The target is endonuclease V from Acinetobacter: MILIIDVHYRETGAYAVAGLIQDWDSQEFEQCYTLHITEVAEYIAGNFYKRELPCILQLLECIDKDFKYIVIDGYVQLGAEQQAGLGTHLWNALTHKKAIIGVAKNYYKDTPENCALYRGNSKKPLYITYKDIHLTDAKNYIAKMTGQYRIPDLIKKIDTLTRV

The starting design is a 64-residue minibinder: MSRRRRRRPKRTLTVMFRLKDDGGSFYITVTVEAPGDSNPRTVARRAQREAQEAYERYRRRRRR

The site comprises a target strand running from E30 to I37, its flanking loops, and a neighboring helix bearing Q58, E61 and C62, followed by D64. The binder's first strand pairs with the target strand through backbone hydrogen bonds, while its helix rests against the target helix. Every structure and effect described here is computed, and none comes from measurement. Each mutant is built on the current lead, initially the starting design, and all mutations are in the binder.

We begin with P9A+K20L+R41E. In the lead, P9 rests on target E39, K20 grazes target E30, and R41 forms a salt bridge with target E61. Together, these mutations are predicted to impair binding severely. No reliable complex emerges. Removing two positive charges and adding a negative one may repel this acidic surface, though the individual effects cannot be separated.

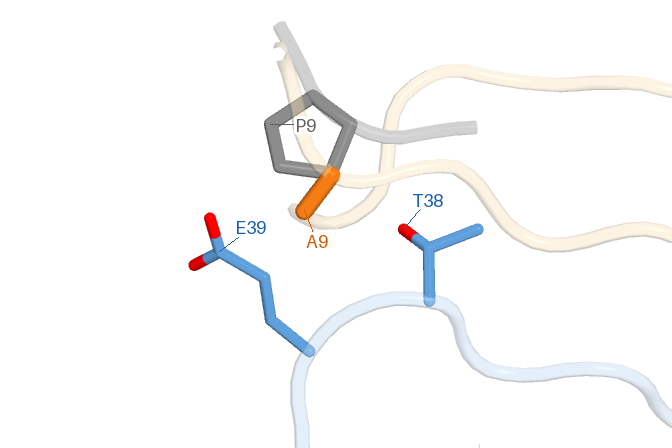
P9A near target T38 and E39, with the old side chain gray, the new one orange and target residues blue. The close-ups each come from a single predicted structure, whose polar contacts are dashed; some don't hold up in repeat predictions, and the text doesn't count them.

In L13Q+Q48P, the leucine being replaced sits against target L35 and C62, and the glutamine hydrogen-bonds to target D64. The pair renders the modelled binder far less sticky, with no dependable placement. Glutamine brings a polar amide to a hydrophobic patch and proline tends to disrupt helices, so either could be responsible.

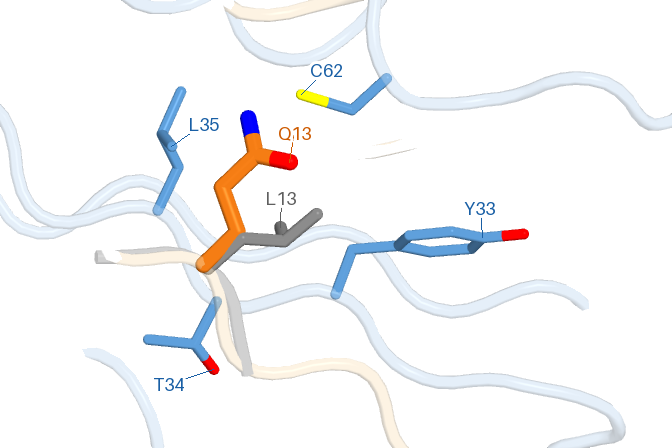
L13Q, overlaid on the lead's pose, with target Y33, T34, L35 and C62.

V15A+F17Y+R18A alters the first strand, where V15 touches target Y33, F17 touches target Q31, and R18 engages target E28, F29 and E30. Predicted affinity decreases. A15 and Y17 keep their partners. A18 still pairs with the backbone of target E30 but loses the salt bridge to it and the hydrogen bond to target F29. Binder K20 takes over the bridge, apparently without making up for all that is trimmed away.

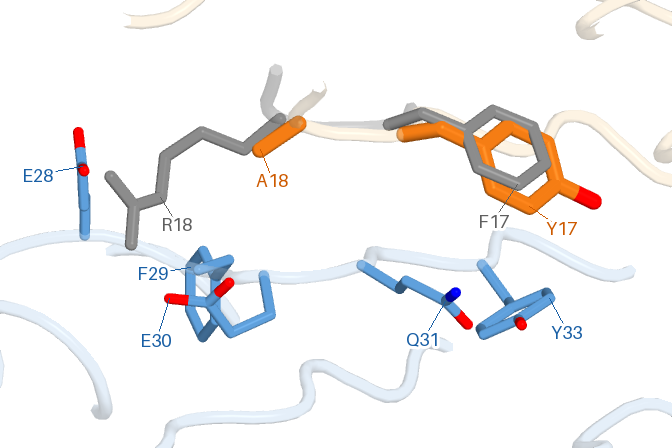
R18A and F17Y beside target E28, F29, E30, Q31 and Y33.

L13F+R18Y+P40K changes the leucine on target L35 and C62, the arginine bridging to target E30, and a helix proline lying against target E61. This mutant is expected to bind much worse than the current lead. Its position on the target is uncertain. Crowding by the new aromatic rings is one possible cause.

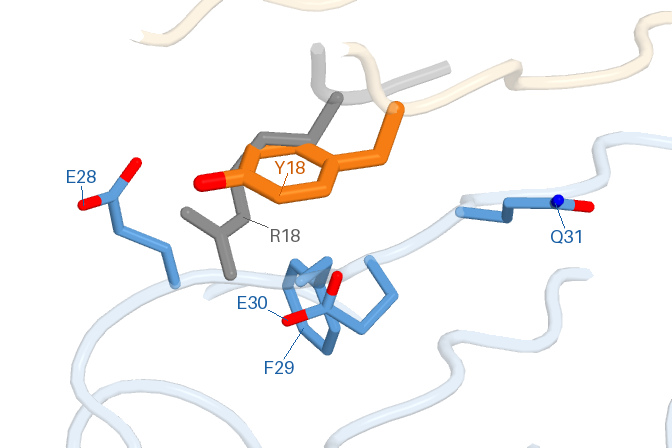
R18Y, overlaid on the lead's pose, with target E28, F29, E30 and Q31.

M16H+P40N replaces the methionine that pairs with and leans on target C32, along with the proline at target E61. Compared with the lead, it shows essentially no change in predicted affinity. H16 preserves both contacts, while N40 hydrogen-bonds to target E61 and the backbone of target Q58 and touches target C62. The added bonds may be worth little, or histidine may offset them. The starting design remains the lead.

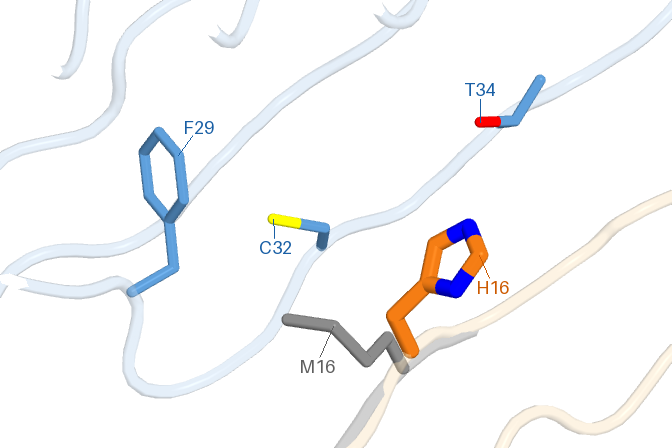
M16H with target F29, C32 and T34.

T12Y+F17E+Y27G involves T12, backbone-paired with target H36; F17, against target Q31; and second-strand Y27, hydrogen-bonded to target E28. These mutations greatly weaken computed binding and leave no trustworthy complex. Glutamate adds charge near an acidic stretch, and glycine removes a hydrogen-bonding side chain and may loosen the binder's sheet.

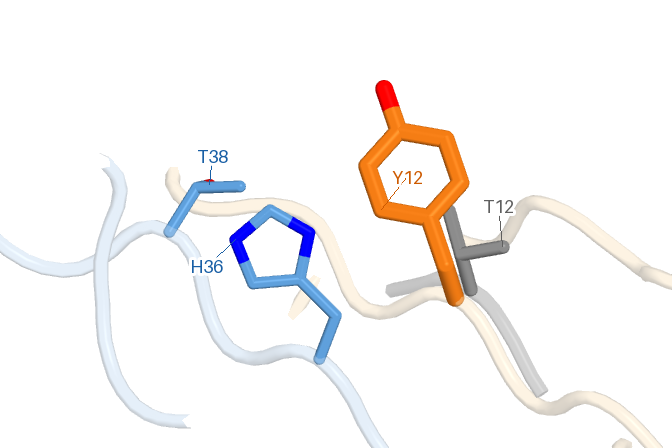
T12Y with target H36 and T38.

Y27W+P40V+A44V acts on residues that contact target E28, E61 and C62, respectively. The modelled binder becomes less sticky. W27 loses the hydrogen bond and only brushes target F29 and E30, while V40 meets target C62 and V44 meets target D64. New polar contacts appear elsewhere, but binder R18 loses its backbone pairing with target E30. The larger side chains may shift the binder enough to fray the shared sheet.

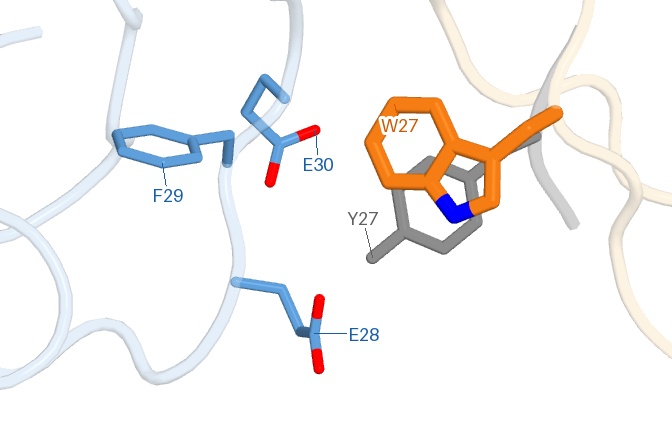
Y27W with target E28, F29 and E30.

K10V+S38E+P40N combines two loop mutations with one in the helix. K10 only skims target H36 and T38, S38 has no stable partner, and P40 rests on target E61. Predicted affinity increases, and this mutant becomes the current lead. The V10 backbone bonds to target T38, binder P9 and R11 settle against target I37, and N40 hydrogen-bonds to target E61 while touching target C62. E38 makes no lasting contact. Since P40N brought no net gain alongside M16H, the extended strand pairing plausibly contributes, consistent with valine's preference for strands.

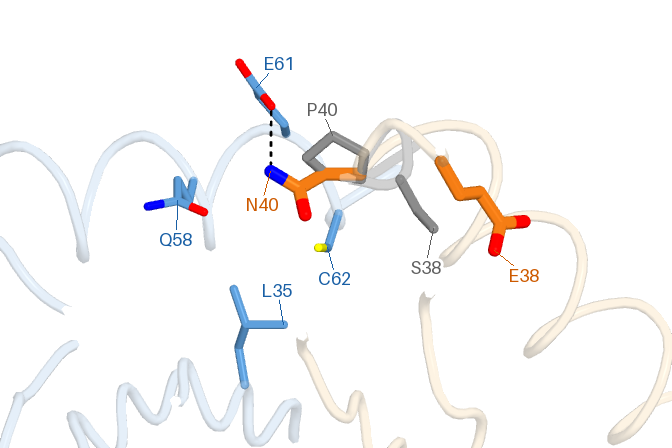
P40N and S38E with target L35, Q58, E61 and C62.

M16E+D37G+N40L changes the methionine on target C32, a loop aspartate without a steady partner, and the asparagine bonded to target E61. The mutant is predicted to bind worse than the lead. E16 keeps its backbone pairing but loses the side-chain contact, and G37 remains unengaged. L40 gives up the hydrogen bond and nestles among target L35, Q58, E61 and C62. Glutamate probably covers the cysteine less well than methionine does, and glycine may slacken the loop.

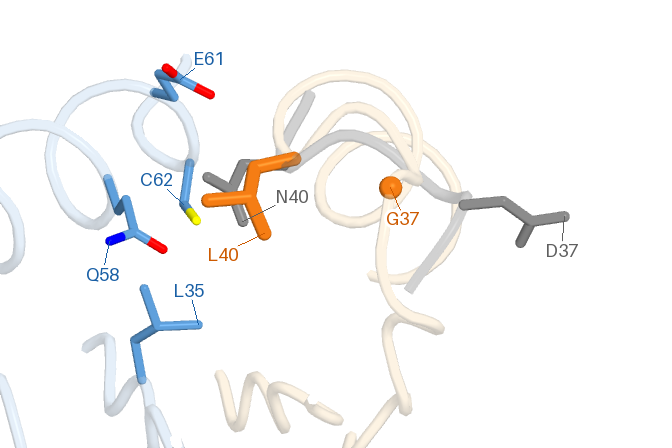
N40L and D37G with target L35, Q58, E61 and C62.

L13K+N40D+R41Y replaces the leucine on target L35 and C62 and two residues near target E61: N40, which bonds to it, and R41, which now only grazes it. The result is a large loss of computed affinity, with no convincing pose. Lysine would put a charge on a hydrophobic patch, and aspartate would face a like charge.

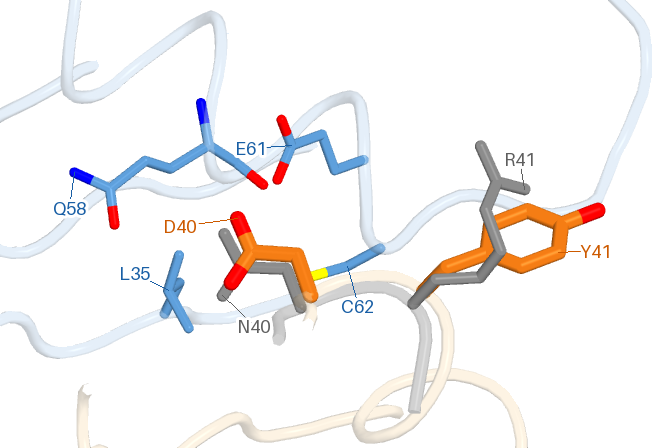
N40D and R41Y, overlaid on the lead's pose, with target L35, Q58, E61 and C62.

M16F+R18Q alters the residue lying on target C32 and the arginine that touches target E28 and bridges to target E30. These mutations are predicted to impair binding sharply. The binder cannot be placed with confidence, so there are no new contacts to tell us which matters more.

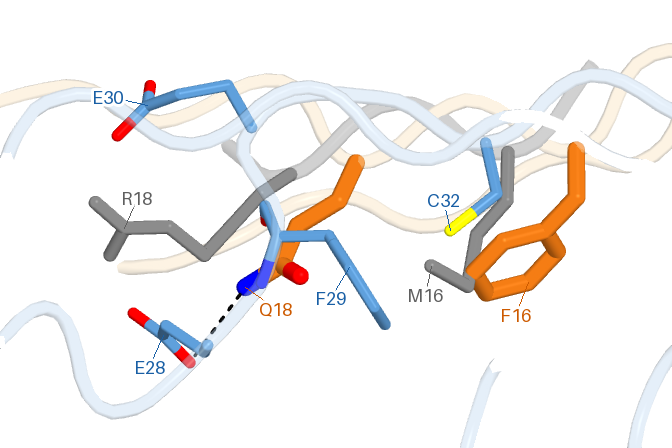
R18Q and M16F with target E28, F29, E30 and C32.

V10I+R18Q pairs the same arginine mutation with a change to the valine whose backbone bonds to target T38. The modelled binder is again far less sticky and lacks a reliable pose. V10I is conservative, so suspicion falls on the shared R18Q. Glutamine may give up the salt bridge without the right geometry to replace it, although it is never tested alone.

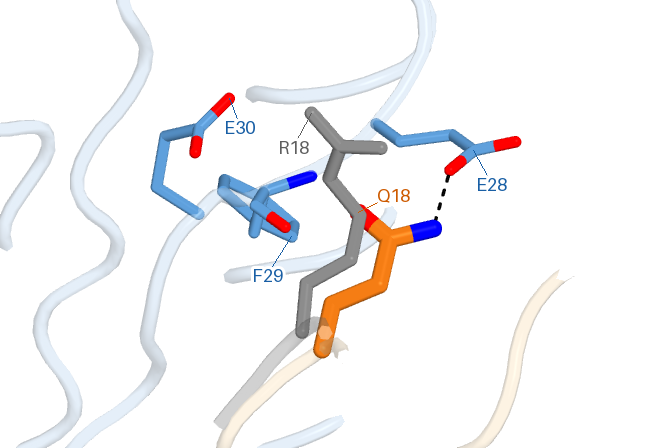
R18Q with target E28, F29 and E30.

In L13M+Y27T+Q48Y, the original residues contact target L35 and C62, target E28, and target D64, respectively. Predicted affinity drops steeply, and no credible complex forms. Methionine retains hydrophobicity but changes shape, threonine is probably too short to reach target E28, and tyrosine adds bulk at target D64. Any of these could contribute.

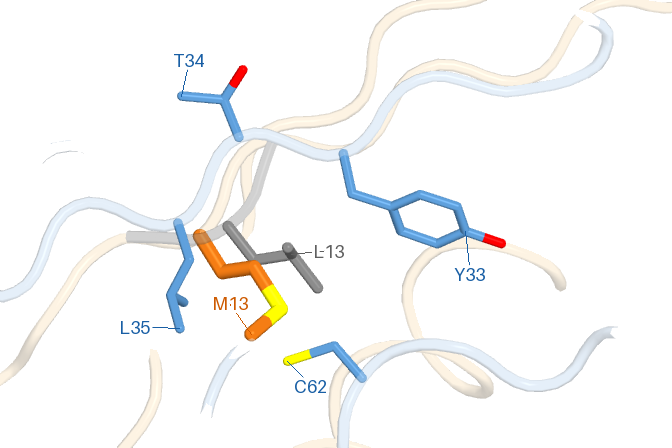
L13M, overlaid on the lead's pose, with target Y33, T34, L35 and C62.

F17M+N40L replaces the ring against target Q31 and the amide bonded to target E61. This mutant is expected to bind about as well as the lead, which stays in place. M17 still touches target Q31, and L40 again fits among target L35, Q58, E61 and C62. Nonpolar contact may compensate for the hydrogen bond, suggesting that the earlier loss with N40L owes more to M16E or D37G.

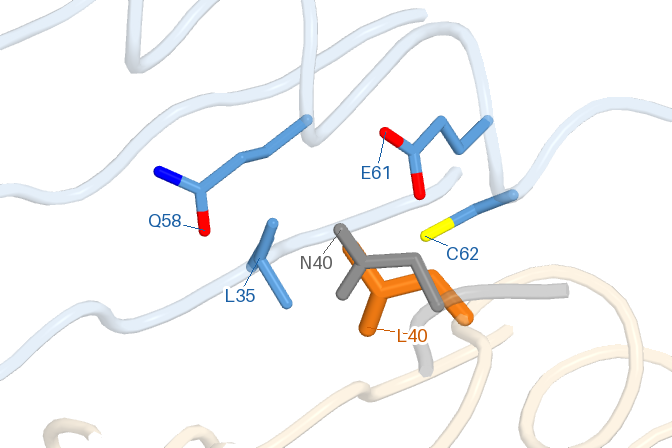
N40L with target L35, Q58, E61 and C62.

V32A+A34I+D37S changes two second-strand residues and a loop residue, none in steady contact with the target. The mutant shows a gain in predicted affinity and becomes the current lead. I34 just reaches target L35, and the other two remain unengaged. Binder R41 and R45 gain salt bridges to target D64, while V10 loses one backbone bond to target T38. The benefit is probably indirect, perhaps from a repacked core that adjusts the helix, or from shedding a negative charge.

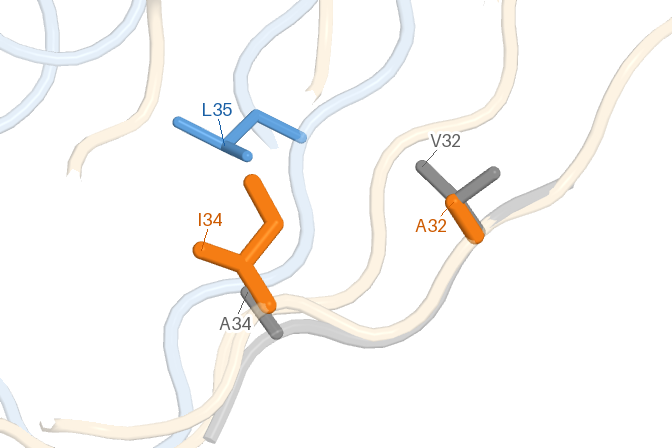
A34I and V32A with target L35.

M16E+Y27F+N40L alters the methionine on target C32, the tyrosine bonded to target E28, and the asparagine now bonded to both target Q58 and E61. The combination greatly impairs predicted binding. E16 again retains only backbone pairing, F27 has no stable partner, and L40 touches the target helix without hydrogen bonds. The recurring loss of contact with target C32 and the missing tyrosine hydroxyl are both plausible causes.

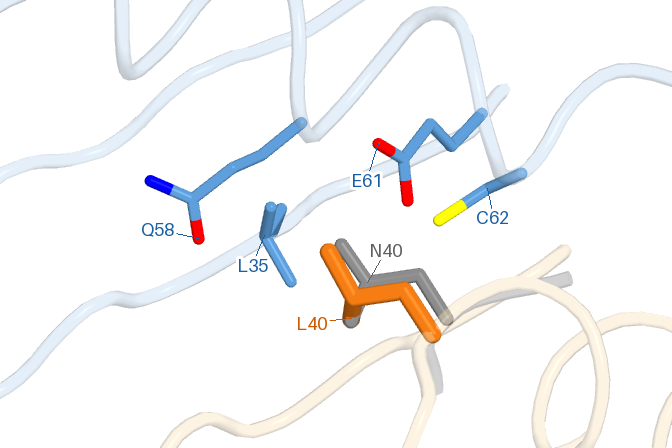
N40L and nearby target L35, Q58, E61 and C62.

V15I+R18N changes the valine against target Y33 and the arginine that, in this lead, bridges to both target E28 and E30. The pair makes the modelled binder stickier and is carried forward. I15 stays on target Y33. N18 hydrogen-bonds to target E28 and the backbone of target F29 and keeps its pairing with target E30, while binder K20 gains a salt bridge to target E28. Arginine is therefore dispensable here. The short amide may fit where glutamine does not, but the backgrounds differ and isoleucine may share the credit.

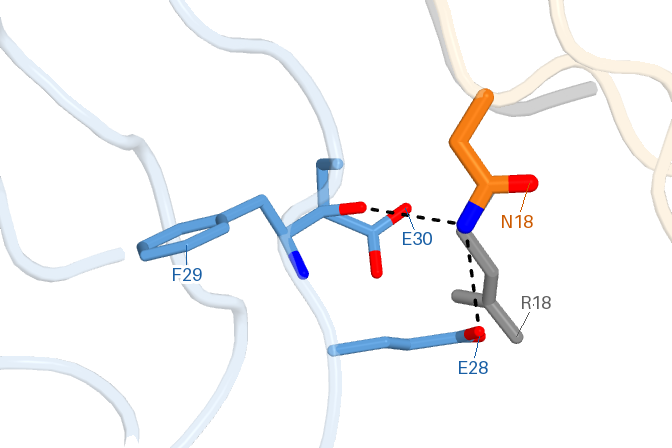
R18N with target E28, F29 and E30.

This last lead is the best design overall, with a confidently modelled interface and much better predicted binding than the start. It carries K10V+V15I+R18N+V32A+A34I+D37S+S38E+P40N: MSRRRRRRPVRTLTIMFNLKDDGGSFYITVTAEIPGSENNRTVARRAQREAQEAYERYRRRRRR

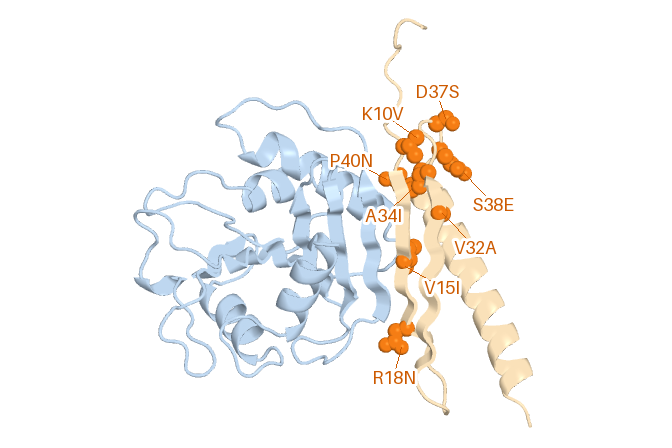
The final complex, with the target pale blue, the binder pale orange and the mutated side chains as orange spheres.

The predictions favor a binder that extends the target's sheet, pairing positions 12, 14, 16 and 18 with target H36, T34, C32 and E30. Along that strand, they favor valine at 10, leucine at 13 against target L35 and C62, a branched hydrophobic residue at 15 against target Y33, and uncharged side chains at 16 and 17 against target C32 and Q31. Every mutant that replaces L13 fares much worse, though each carries other mutations too.

Around this center, the acidic surface is best met by hydrogen-bond donors and positive charges: binder N18, K20 and Y27 at target E28 to E30, R8 and N40 at target E61, and R41 and R45 at target D64. Position 40 also appears to accept leucine, and residues just behind the interface are worth varying. The predictions argue against acidic residues at 16, 17, 40 or 41, glutamine or tyrosine at 18, loss of the Y27 hydroxyl, and proline at 48, with the caution that all of these are seen only in combination with other mutations.